# Designing a minibinder against ribosomal protein uL13

The binder covers a mostly helical surface of the large ribosomal subunit protein uL13 from Dichelobacter nodosus. Leucine, methionine, isoleucine and phenylalanine side chains lie there among polar groups and many arginines and lysines. The binder, 64 residues long, lays two helices across this surface.

Target sequence: MFKTYTAAPASVEREWYVIDADGKTLGRLATEVARRLRGKHKPEFTPNIDTGDYVIVINADKIGVTGRKEQDKIYYHHTGYVGSMKSANFSQMQQRNPGRVLEIAVKGMLPKGPLGRAQLKKLKIYAGSEHEHSAQQPTALEI

Starting binder: PEEGEFEDIEEMFERIEEQMPPLAPLYEQLEDMDEPEREEILEAIEERVDEIVIEVFDEAEEHQ

Structure prediction before any mutation:
Amino acid sequence: MFKTYTAAPASVEREWYVIDADGKTLGRLATEVARRLRGKHKPEFTPNIDTGDYVIVINADKIGVTGRKEQDKIYYHHTGYVGSMKSANFSQMQQRNPGRVLEIAVKGMLPKGPLGRAQLKKLKIYAGSEHEHSAQQPTALEI
Amino acid sequence: PEEGEFEDIEEMFERIEEQMPPLAPLYEQLEDMDEPEREEILEAIEERVDEIVIEVFDEAEEHQ
């Protein structure tokens, strides 16, 4: 294990991944996205060098959250309850900015400062099923 | 879609954002761990993220 960076950080190759958020929970998505943005899975990983990949998330409007077994008050994740204040608030948050909750969670897992900001910029979130990066030929990532 | 609704929704985002940063040090410690302890801690982080959102919903319900 080395305490200094490698001699050729500019040669880092970056991959493009696409993750379908439909049917996934916020926590699971955030941890997998953060892993790819940090680049820890790469052999050239160096703590002070951005070795991360680009991550596209589609269907961000369909991100869910799950409560613990005692949290019956989050029924909208299952079937949803019409008229519930909690269901309405989550729906309003998703309508206002469907990807922001994911961005916030991922940001909380990244380093503070310029490195983390650079890593976060490689996250591309889309509310619907289409994105703008087909030219990069992203690899679908199953999580 | 009125301004009052925006203020409530933005406050919820701010509350969530306040509680997420403490996860970074825990996630960093995870990278120094061996399996299977690593998998258990990772799962706990995933659950905590969801719990933070649920807690903000609980706060909003009390405010209504």
């Amino acid at each position: 294990m080395f305490k200094t960076y490698t001699a050729a950080p500019a040669s880092v190759e970056r991959e493009w991944y696409v993750i379908d958020a439909d049917g996934k929970t916020l926590g699971r998505l955030a941890t997998e996205v953060a892993r790819r943005l940090r680049g820890k899975h790469k052999p050239e990983f160096t703590p002070n060098i951005d070795t991360g990949d680009y991550v596209i998330v589609i269907n961000a409007d369909k991100i869910g959250v799950t409560g613990r077994k005692e949290q019956d008050k989050i029924y909208y994740h299952h079937t949803g309850y019409v008229g519930s204040m909690k269901s309405a608030n989550f729906s309003q948050m998703q309508q206002r900015n469907p990807g922001r909750v994911l961005e916030i969670a991922v940001k909380g897992m990244l380093p503070k400062g310029p490195l983390g900001r650079a890593q976060l910029k490689k996250l591309k979130i889309y509310a619907g099923s289409e994105h703008e990066h087909s030219a990069q030929q992203p690899t679908a990532l199953e999580i | 879609p009125e301004e009052g609704e925006f203020e409530d929704i933005e406050e919820m985002f701010e509350r969530i954002e306040e509680q997420m940063p403490p996860l970074a040090p825990l996630y960093e410690q995870l990278e120094d761990m061996d399996e299977p302890e690593r998998e258990e801690i990772l799962e706990a982080i995933e659950e905590r993220v969801d719990e933070i959102v649920i807690e903000v919903f609980d706060e909003a319900e009390e405010h209504q």

All structures and binding outcomes here are predictions, and none has been tested by experiment. Each step alters the current lead, the best design so far, and is compared with it. Residues of uL13 are marked as the target's; all others belong to the binder.

1. Phe57Leu improves predicted affinity over the starting design. In helix 2, Phe57 rests against target Asn89, Phe90 and Met93; leucine keeps the first two and trades the methionine for target Lys86. Elsewhere, Ile54 reaches target Tyr76 and Asp32 pairs with target Lys40. The smaller hydrophobic side chain may let the helix settle more comfortably. This variant becomes the current lead.

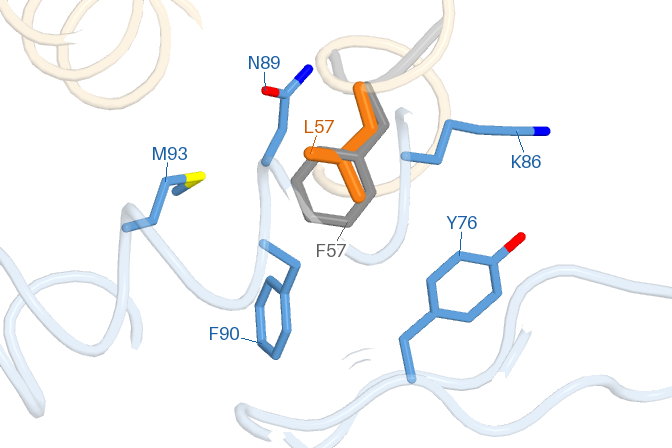
Phe57Leu, with the old side chain in gray, the new one in orange, and target residues including Lys86, Asn89, Phe90 and Met93 in blue. Here and below, any dashes link polar atoms that lie close in one sampled model; the text counts only contacts that most of the models share.

2. Carrying Glu10Gln, the modelled complex appears about as stable as the current lead, which stays. Glu10 in helix 1 forms salt bridges with target Arg96 and Arg100, whereas neutral glutamine finds no lasting partner. New bridges, from Glu17 to target Arg100 and from Glu46 to target Arg28, may make up the difference.

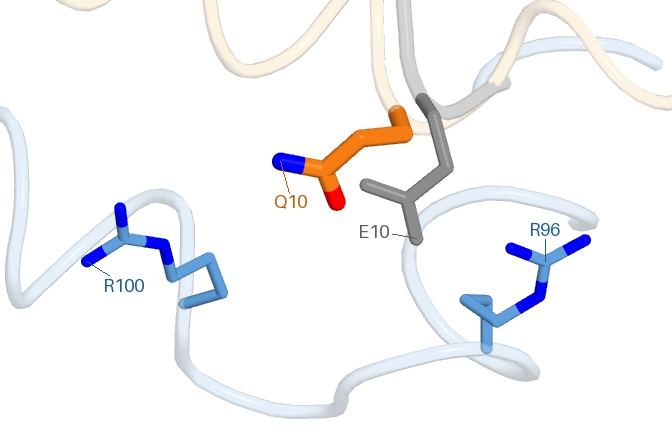
Glu10Gln beside target Arg96 and Arg100.

3. With Glu5Arg in place, the binder is expected to bind about equally well, and the substitution is not kept. Glu5, early in helix 1, only grazes target Gln92, and arginine makes no persistent contact. Even a charge reversal seems to matter little at this edge of the interface.

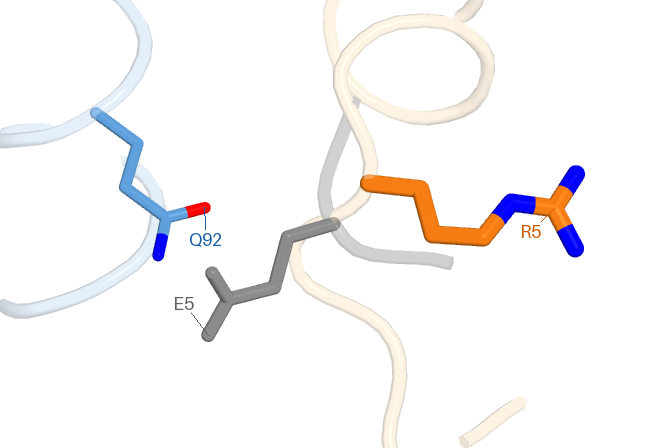
Glu5Arg beside target Gln92.

4. Phe13Leu leaves predicted affinity about level, so the current lead stands. Phe13 in helix 1 lies against target Met93, Arg96, Asn97, Arg100 and Ile104, and leucine retains all but target Arg96. Glu10 loses its salt bridges while Glu17 gains one with target Arg100. A branched aliphatic side chain can apparently do most of the ring's work.

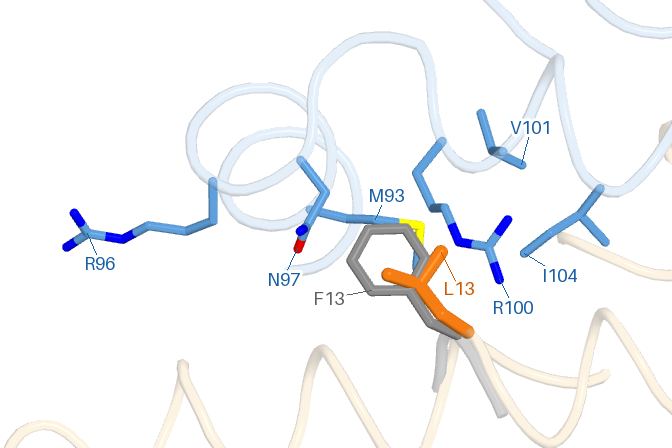
Phe13Leu among target Met93, Arg96, Asn97, Arg100 and Ile104.

5. With Gln64Asn, the computed complex looks about as stable as the current lead, which is retained. The binder's last residue, in a loop, touches target Met85, and the shorter asparagine lets go. The bridge from Glu28 to target Arg38 also disappears. Chain ends are often mobile, which may be why the terminal contact counts for little.

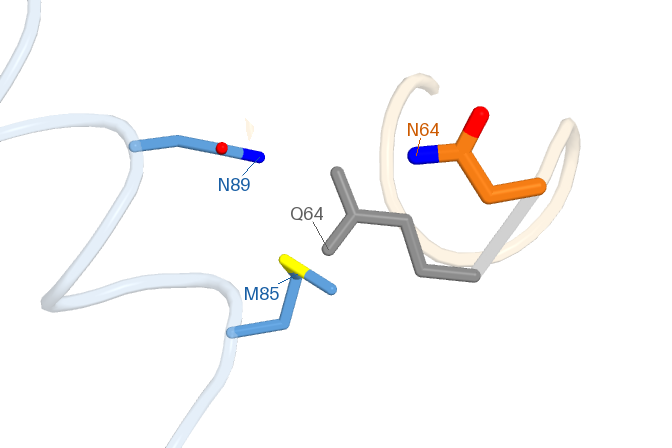
Gln64Asn near target Met85 and Asn89.

6. Once Asp8Arg is introduced, the binder is predicted to bind better. Asp8 in helix 1 has no regular partner on the target, but arginine hydrogen-bonds to target Asn89 and Gln92. Its length and its hydrogen-donating guanidinium group probably suit these amides. Gln64 also gains a hydrogen bond to target Asn89, while Glu10 loses its bridge to target Arg96. The current lead is now Asp8Arg/Phe57Leu.

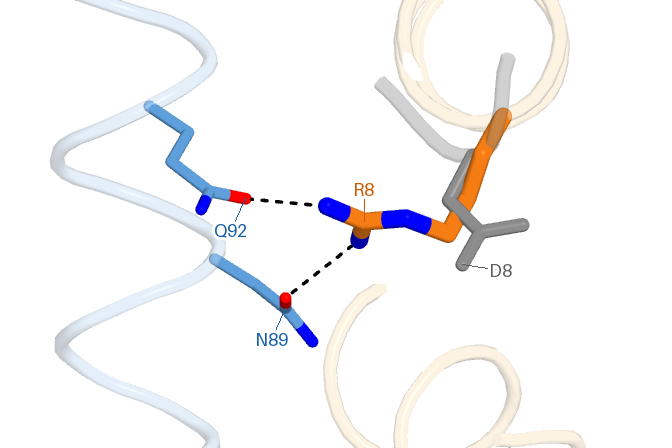
Asp8Arg beside target Asn89 and Gln92.

7. Phe13Met sharply lowers predicted affinity and is dropped. The ring's contacts with target Met93, Asn97, Arg100 and Ile104 give way to contact with target Lys107 alone, and Ile16 parts from target Met93, suggesting a shifted binder. Since leucine is tolerated in step 4, hydrophobicity alone seems insufficient: a ring or branched side chain may fill this site in a way that slender, flexible methionine does not.

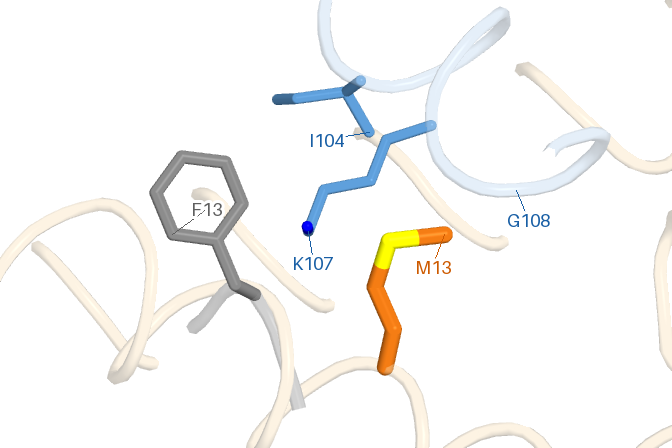
Phe13Met near target Ile104, Lys107 and Gly108, with the old binder laid onto the new pose.

8. Carrying Glu31Gln/Leu57Trp, the complex is predicted to be far less stable, and neither substitution is kept. In the current lead, Glu31 in helix 1 pairs with target Arg38 and Lys40, while Leu57 meets target Asn89 and Phe90. The variant cannot be placed reliably, so its contacts are unknown. Lost charge, added bulk or both could be responsible.

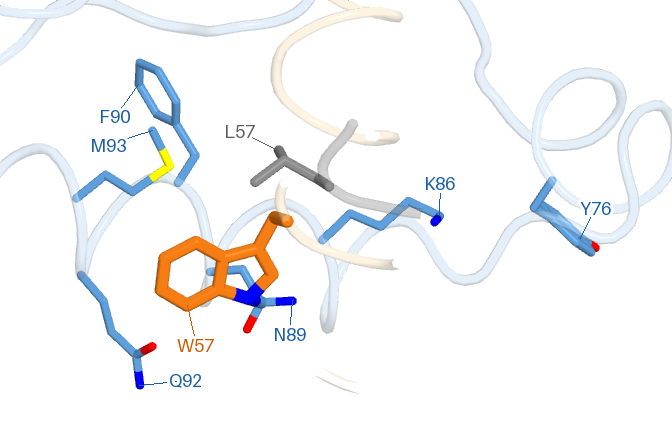
Leu57Trp among target residues including Tyr76, Lys86, Asn89 and Phe90.

9. With Glu46Ala, the binder is expected to bind less well, so glutamate stays. Glu46 in helix 2 lies along target Gly27, Arg28 and Thr31 and hydrogen-bonds to that threonine. Alanine touches only the glycine. A methyl group has little reach and cannot accept a hydrogen bond, which likely explains the decline.

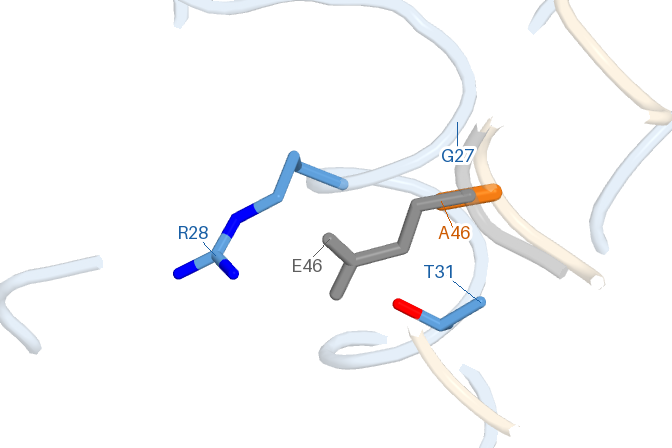
Glu46Ala beside target Gly27, Arg28 and Thr31.

10. Glu10Arg/Ile54Val greatly diminishes predicted affinity and is discarded. In the current lead, Glu10 pairs with target Arg100, and Ile54 in helix 2 touches target Thr66 and Tyr76; the variant has no trustworthy bound arrangement. Removing the charge at position 10 is tolerated in step 2, but reversing it could add repulsion, and valine could thin the packing. The two effects cannot be separated here.

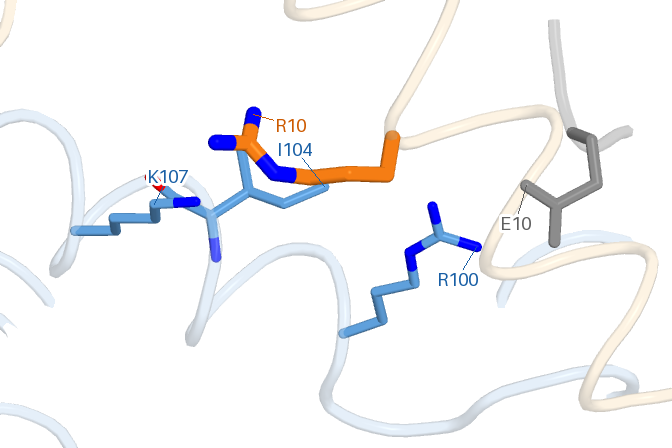
Glu10Arg near target Arg100, Ile104 and Lys107, with the variant laid onto the earlier design's pose.

11. Bearing Tyr27Arg, the modelled complex appears much less stable, and the current lead holds. Tyr27 in helix 1 sits against target Thr31, Ala34, Arg38 and Met109 and hydrogen-bonds to the backbone of target Thr31 and Arg35. With arginine, the binder's placement becomes uncertain. A positive charge is probably unwelcome in a partly hydrophobic site bordered by arginines.

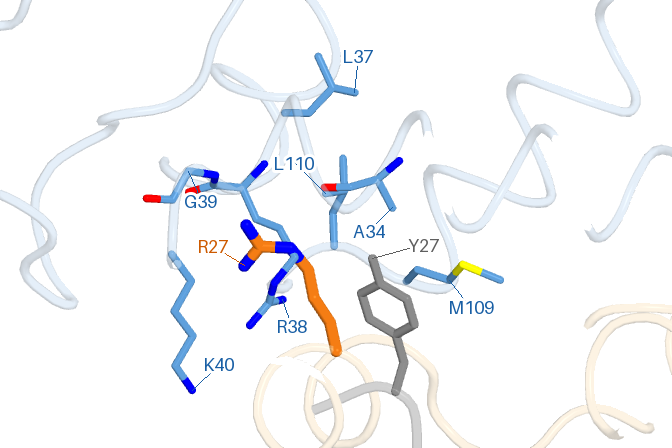
Tyr27Arg near target Ala34, Arg38 and Met109, with the variant superimposed on the earlier design's pose.

12. With Glu17Arg in place, the binder is predicted to bind worse, and the substitution is set aside. Either side chain at this helix 1 position touches target Ile104, but arginine forfeits the salt bridge to target Lys107 and brings a positive charge close to target Arg100. Exchanging attraction for repulsion is the likely cost.

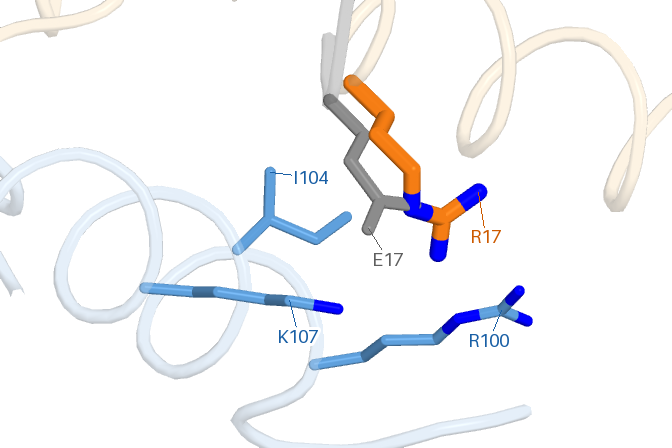
Glu17Arg beside target Arg100, Ile104 and Lys107.

13. Val49Arg causes a large fall in predicted affinity and is not carried forward. Val49 in helix 2 nestles against target Leu26 and Gly27, and the arginine variant yields no dependable binding geometry. Such a close, nonpolar contact presumably offers neither room for a long side chain nor a partner for its charge.

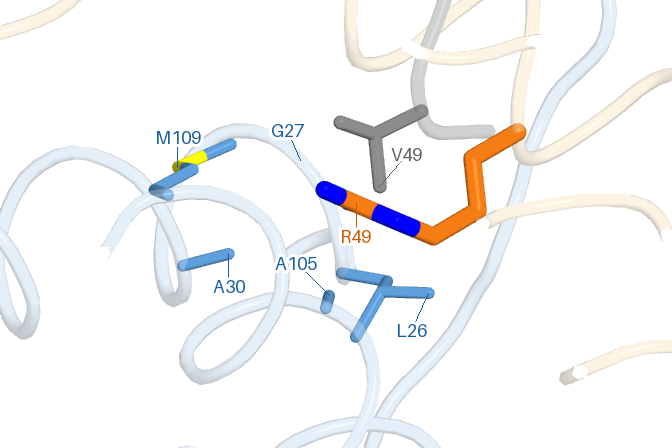
Val49Arg near target Leu26, Gly27 and Met109, with the variant overlaid on the earlier design's pose.

14. Carrying Val53Phe, the computed complex is far less stable, so valine remains. Val53 in helix 2 touches target Val65 and Phe90; phenylalanine meets target Leu26, Phe90 and Val101. Meanwhile Glu46 loses both its packing and its hydrogen bond with target Thr31. The ring may wedge the helix out of position, so new local contacts need not mean a better interface.

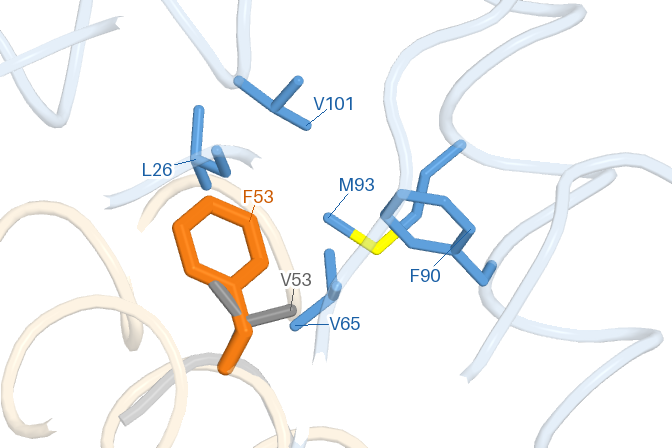
Val53Phe among target Leu26, Val65, Phe90 and Val101.

15. With Leu57Trp alone, the binder is expected to bind much worse, and the current lead is unchanged. Leucine fits against target Asn89 and Phe90, whereas the tryptophan variant cannot be positioned with confidence. Together with step 1, this suggests limited room for aromatic bulk. Tryptophan could by itself account for step 8, leaving the effect of Glu31Gln unknown.

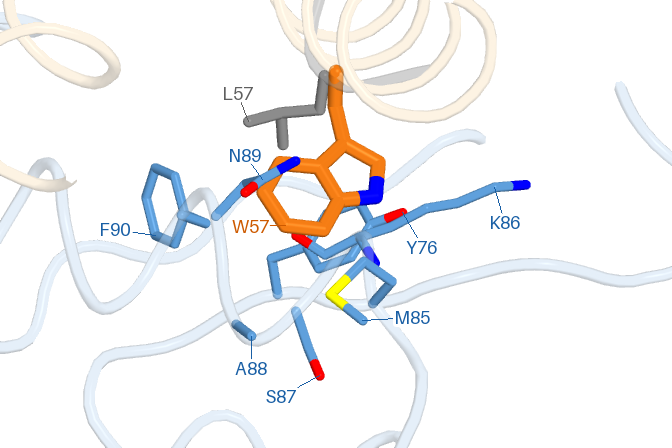
Leu57Trp near target Lys86, Asn89 and Phe90, with the variant laid onto the earlier design's pose.

16. Tyr27Phe/Val49Ile raises predicted affinity over the current lead. Phe27 gives up tyrosine's hydrogen bonds to the target backbone but lies against target Thr31, Ala34, Arg35 and Met109. Ile49 keeps target Leu26 and Gly27 and adds target Met109. Nearby, Glu31 switches its salt bridging from target Arg38 and Lys40 to target Arg35. Closer hydrophobic packing around the methionine may explain the gain, though neither substitution can be credited alone. Both join the current lead.

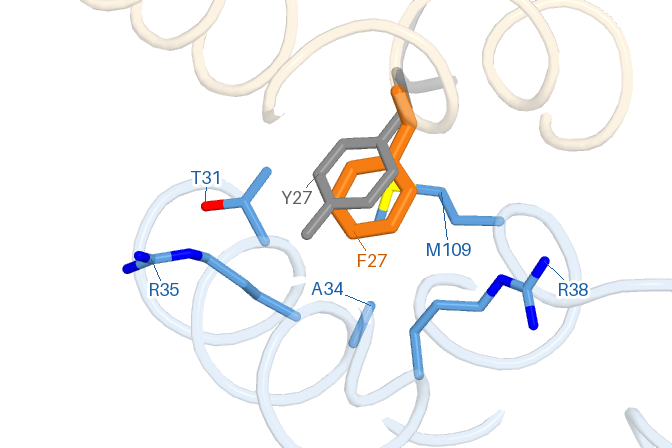
Tyr27Phe among target Thr31, Ala34, Arg35, Arg38 and Met109.

17. With Ile45Val, the modelled complex appears less stable, so isoleucine is retained. Ile45 in helix 2 presses against target Thr31, while valine, one carbon smaller, only brushes target Thr31 and Met109. Glu31 also loses its contacts with target Arg35 and His41. The shorter side chain probably loosens this end of the interface.

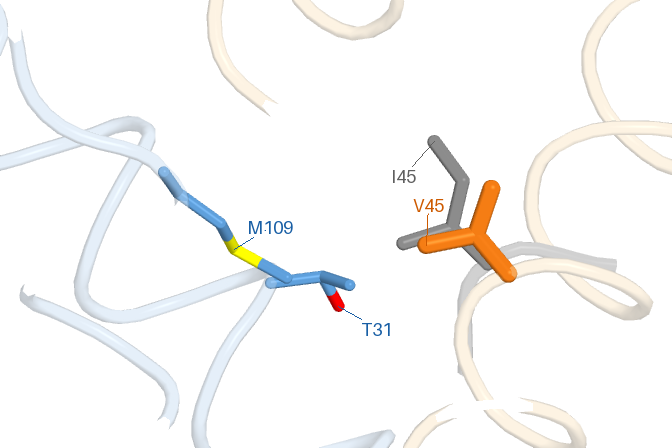
Ile45Val beside target Thr31 and Met109.

18. Given Glu47Asp, the binder is predicted to bind about as well as the current lead, which stays. Glu47 in helix 2 forms a salt bridge with target Lys69 that the shorter aspartate does not maintain. That pairing with a target loop may be worth little, or a regained bridge from Glu10 to target Arg96 may offset it.

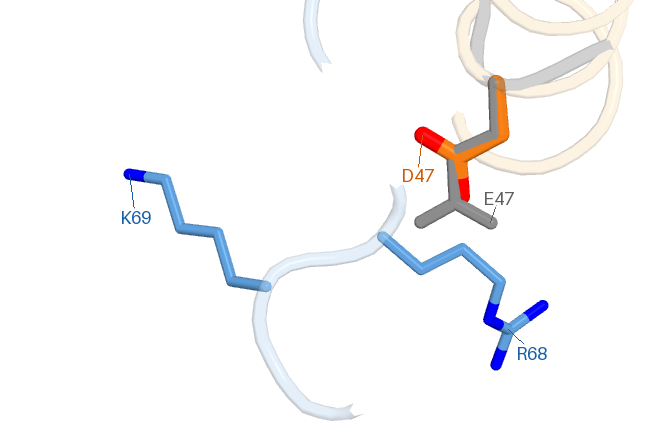
Glu47Asp near target Arg68 and Lys69.

19. Arg38Glu/Asp58Arg lowers predicted affinity steeply and is rejected. Both positions are in helix 2: the binder's own Arg38 has no sustained target contact, while Asp58 pairs with target Lys86. The variant's binding mode is unresolved. Repulsion between Arg58 and that lysine is plausible, but an effect of Glu38 on the binder's fold cannot be excluded.

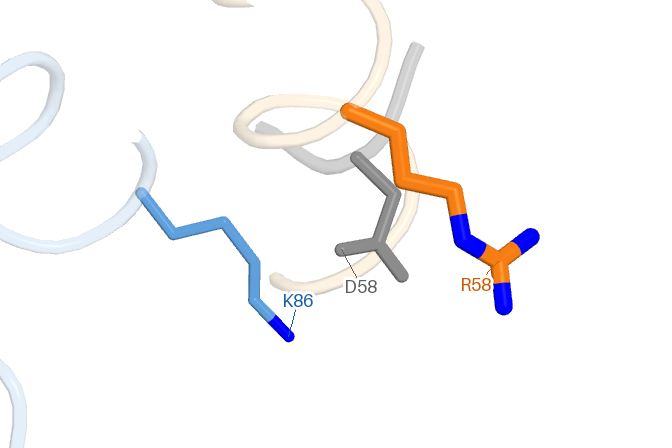
Asp58Arg near target Lys86, with the variant superimposed on the earlier design's pose.

The best design overall is Asp8Arg/Tyr27Phe/Val49Ile/Phe57Leu, reached in step 16. Its interface is modelled with confidence, and its predicted binding is far better than that of the starting design.

Final binder: PEEGEFERIEEMFERIEEQMPPLAPLFEQLEDMDEPEREEILEAIEERIDEIVIEVLDEAEEHQ

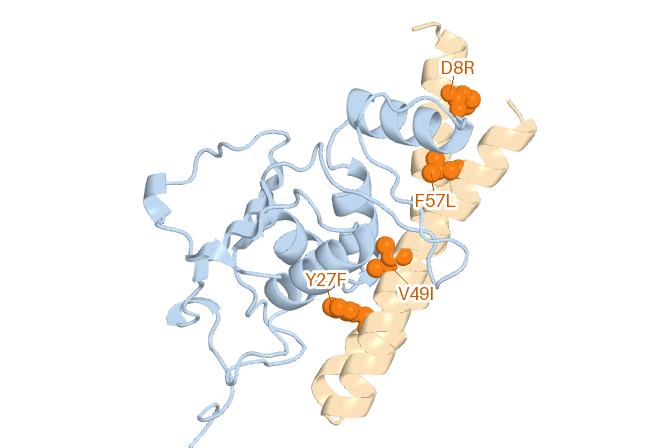
The whole final complex, with the target in pale blue, the binder in pale orange and the side chains that differ from the start as orange spheres.

Against this target, the predictions favor a hydrophobic core of closely matched size. Helix 1 supplies phenylalanine or leucine at position 13, against target Met93 and Ile104. Phe27 and Ile49, favored as a pair, both meet target Met109. Along helix 2, the preferred residues are isoleucine at 45, against target Thr31, and valine at 53 and leucine at 57, beside target Phe90.

Around that core, the predictions favor polar side chains long enough to reach their partners: Arg8 for target Asn89 and Gln92, Glu46 for target Thr31, and Glu17 for target Lys107. Acidic residues at 31 and 58 suit their basic neighbours, although neither is tested alone. Positions 5, 10, 47 and 64 each tolerate the single substitution tried there.

The models disfavor aromatic bulk at 53 and 57, methionine at 13, shorter side chains at 45 and 46, and arginine at 17, 27 or 49. Added positive charge is predicted to help where it reaches the target's neutral amides, and is best kept away from its hydrophobic patches and basic side chains.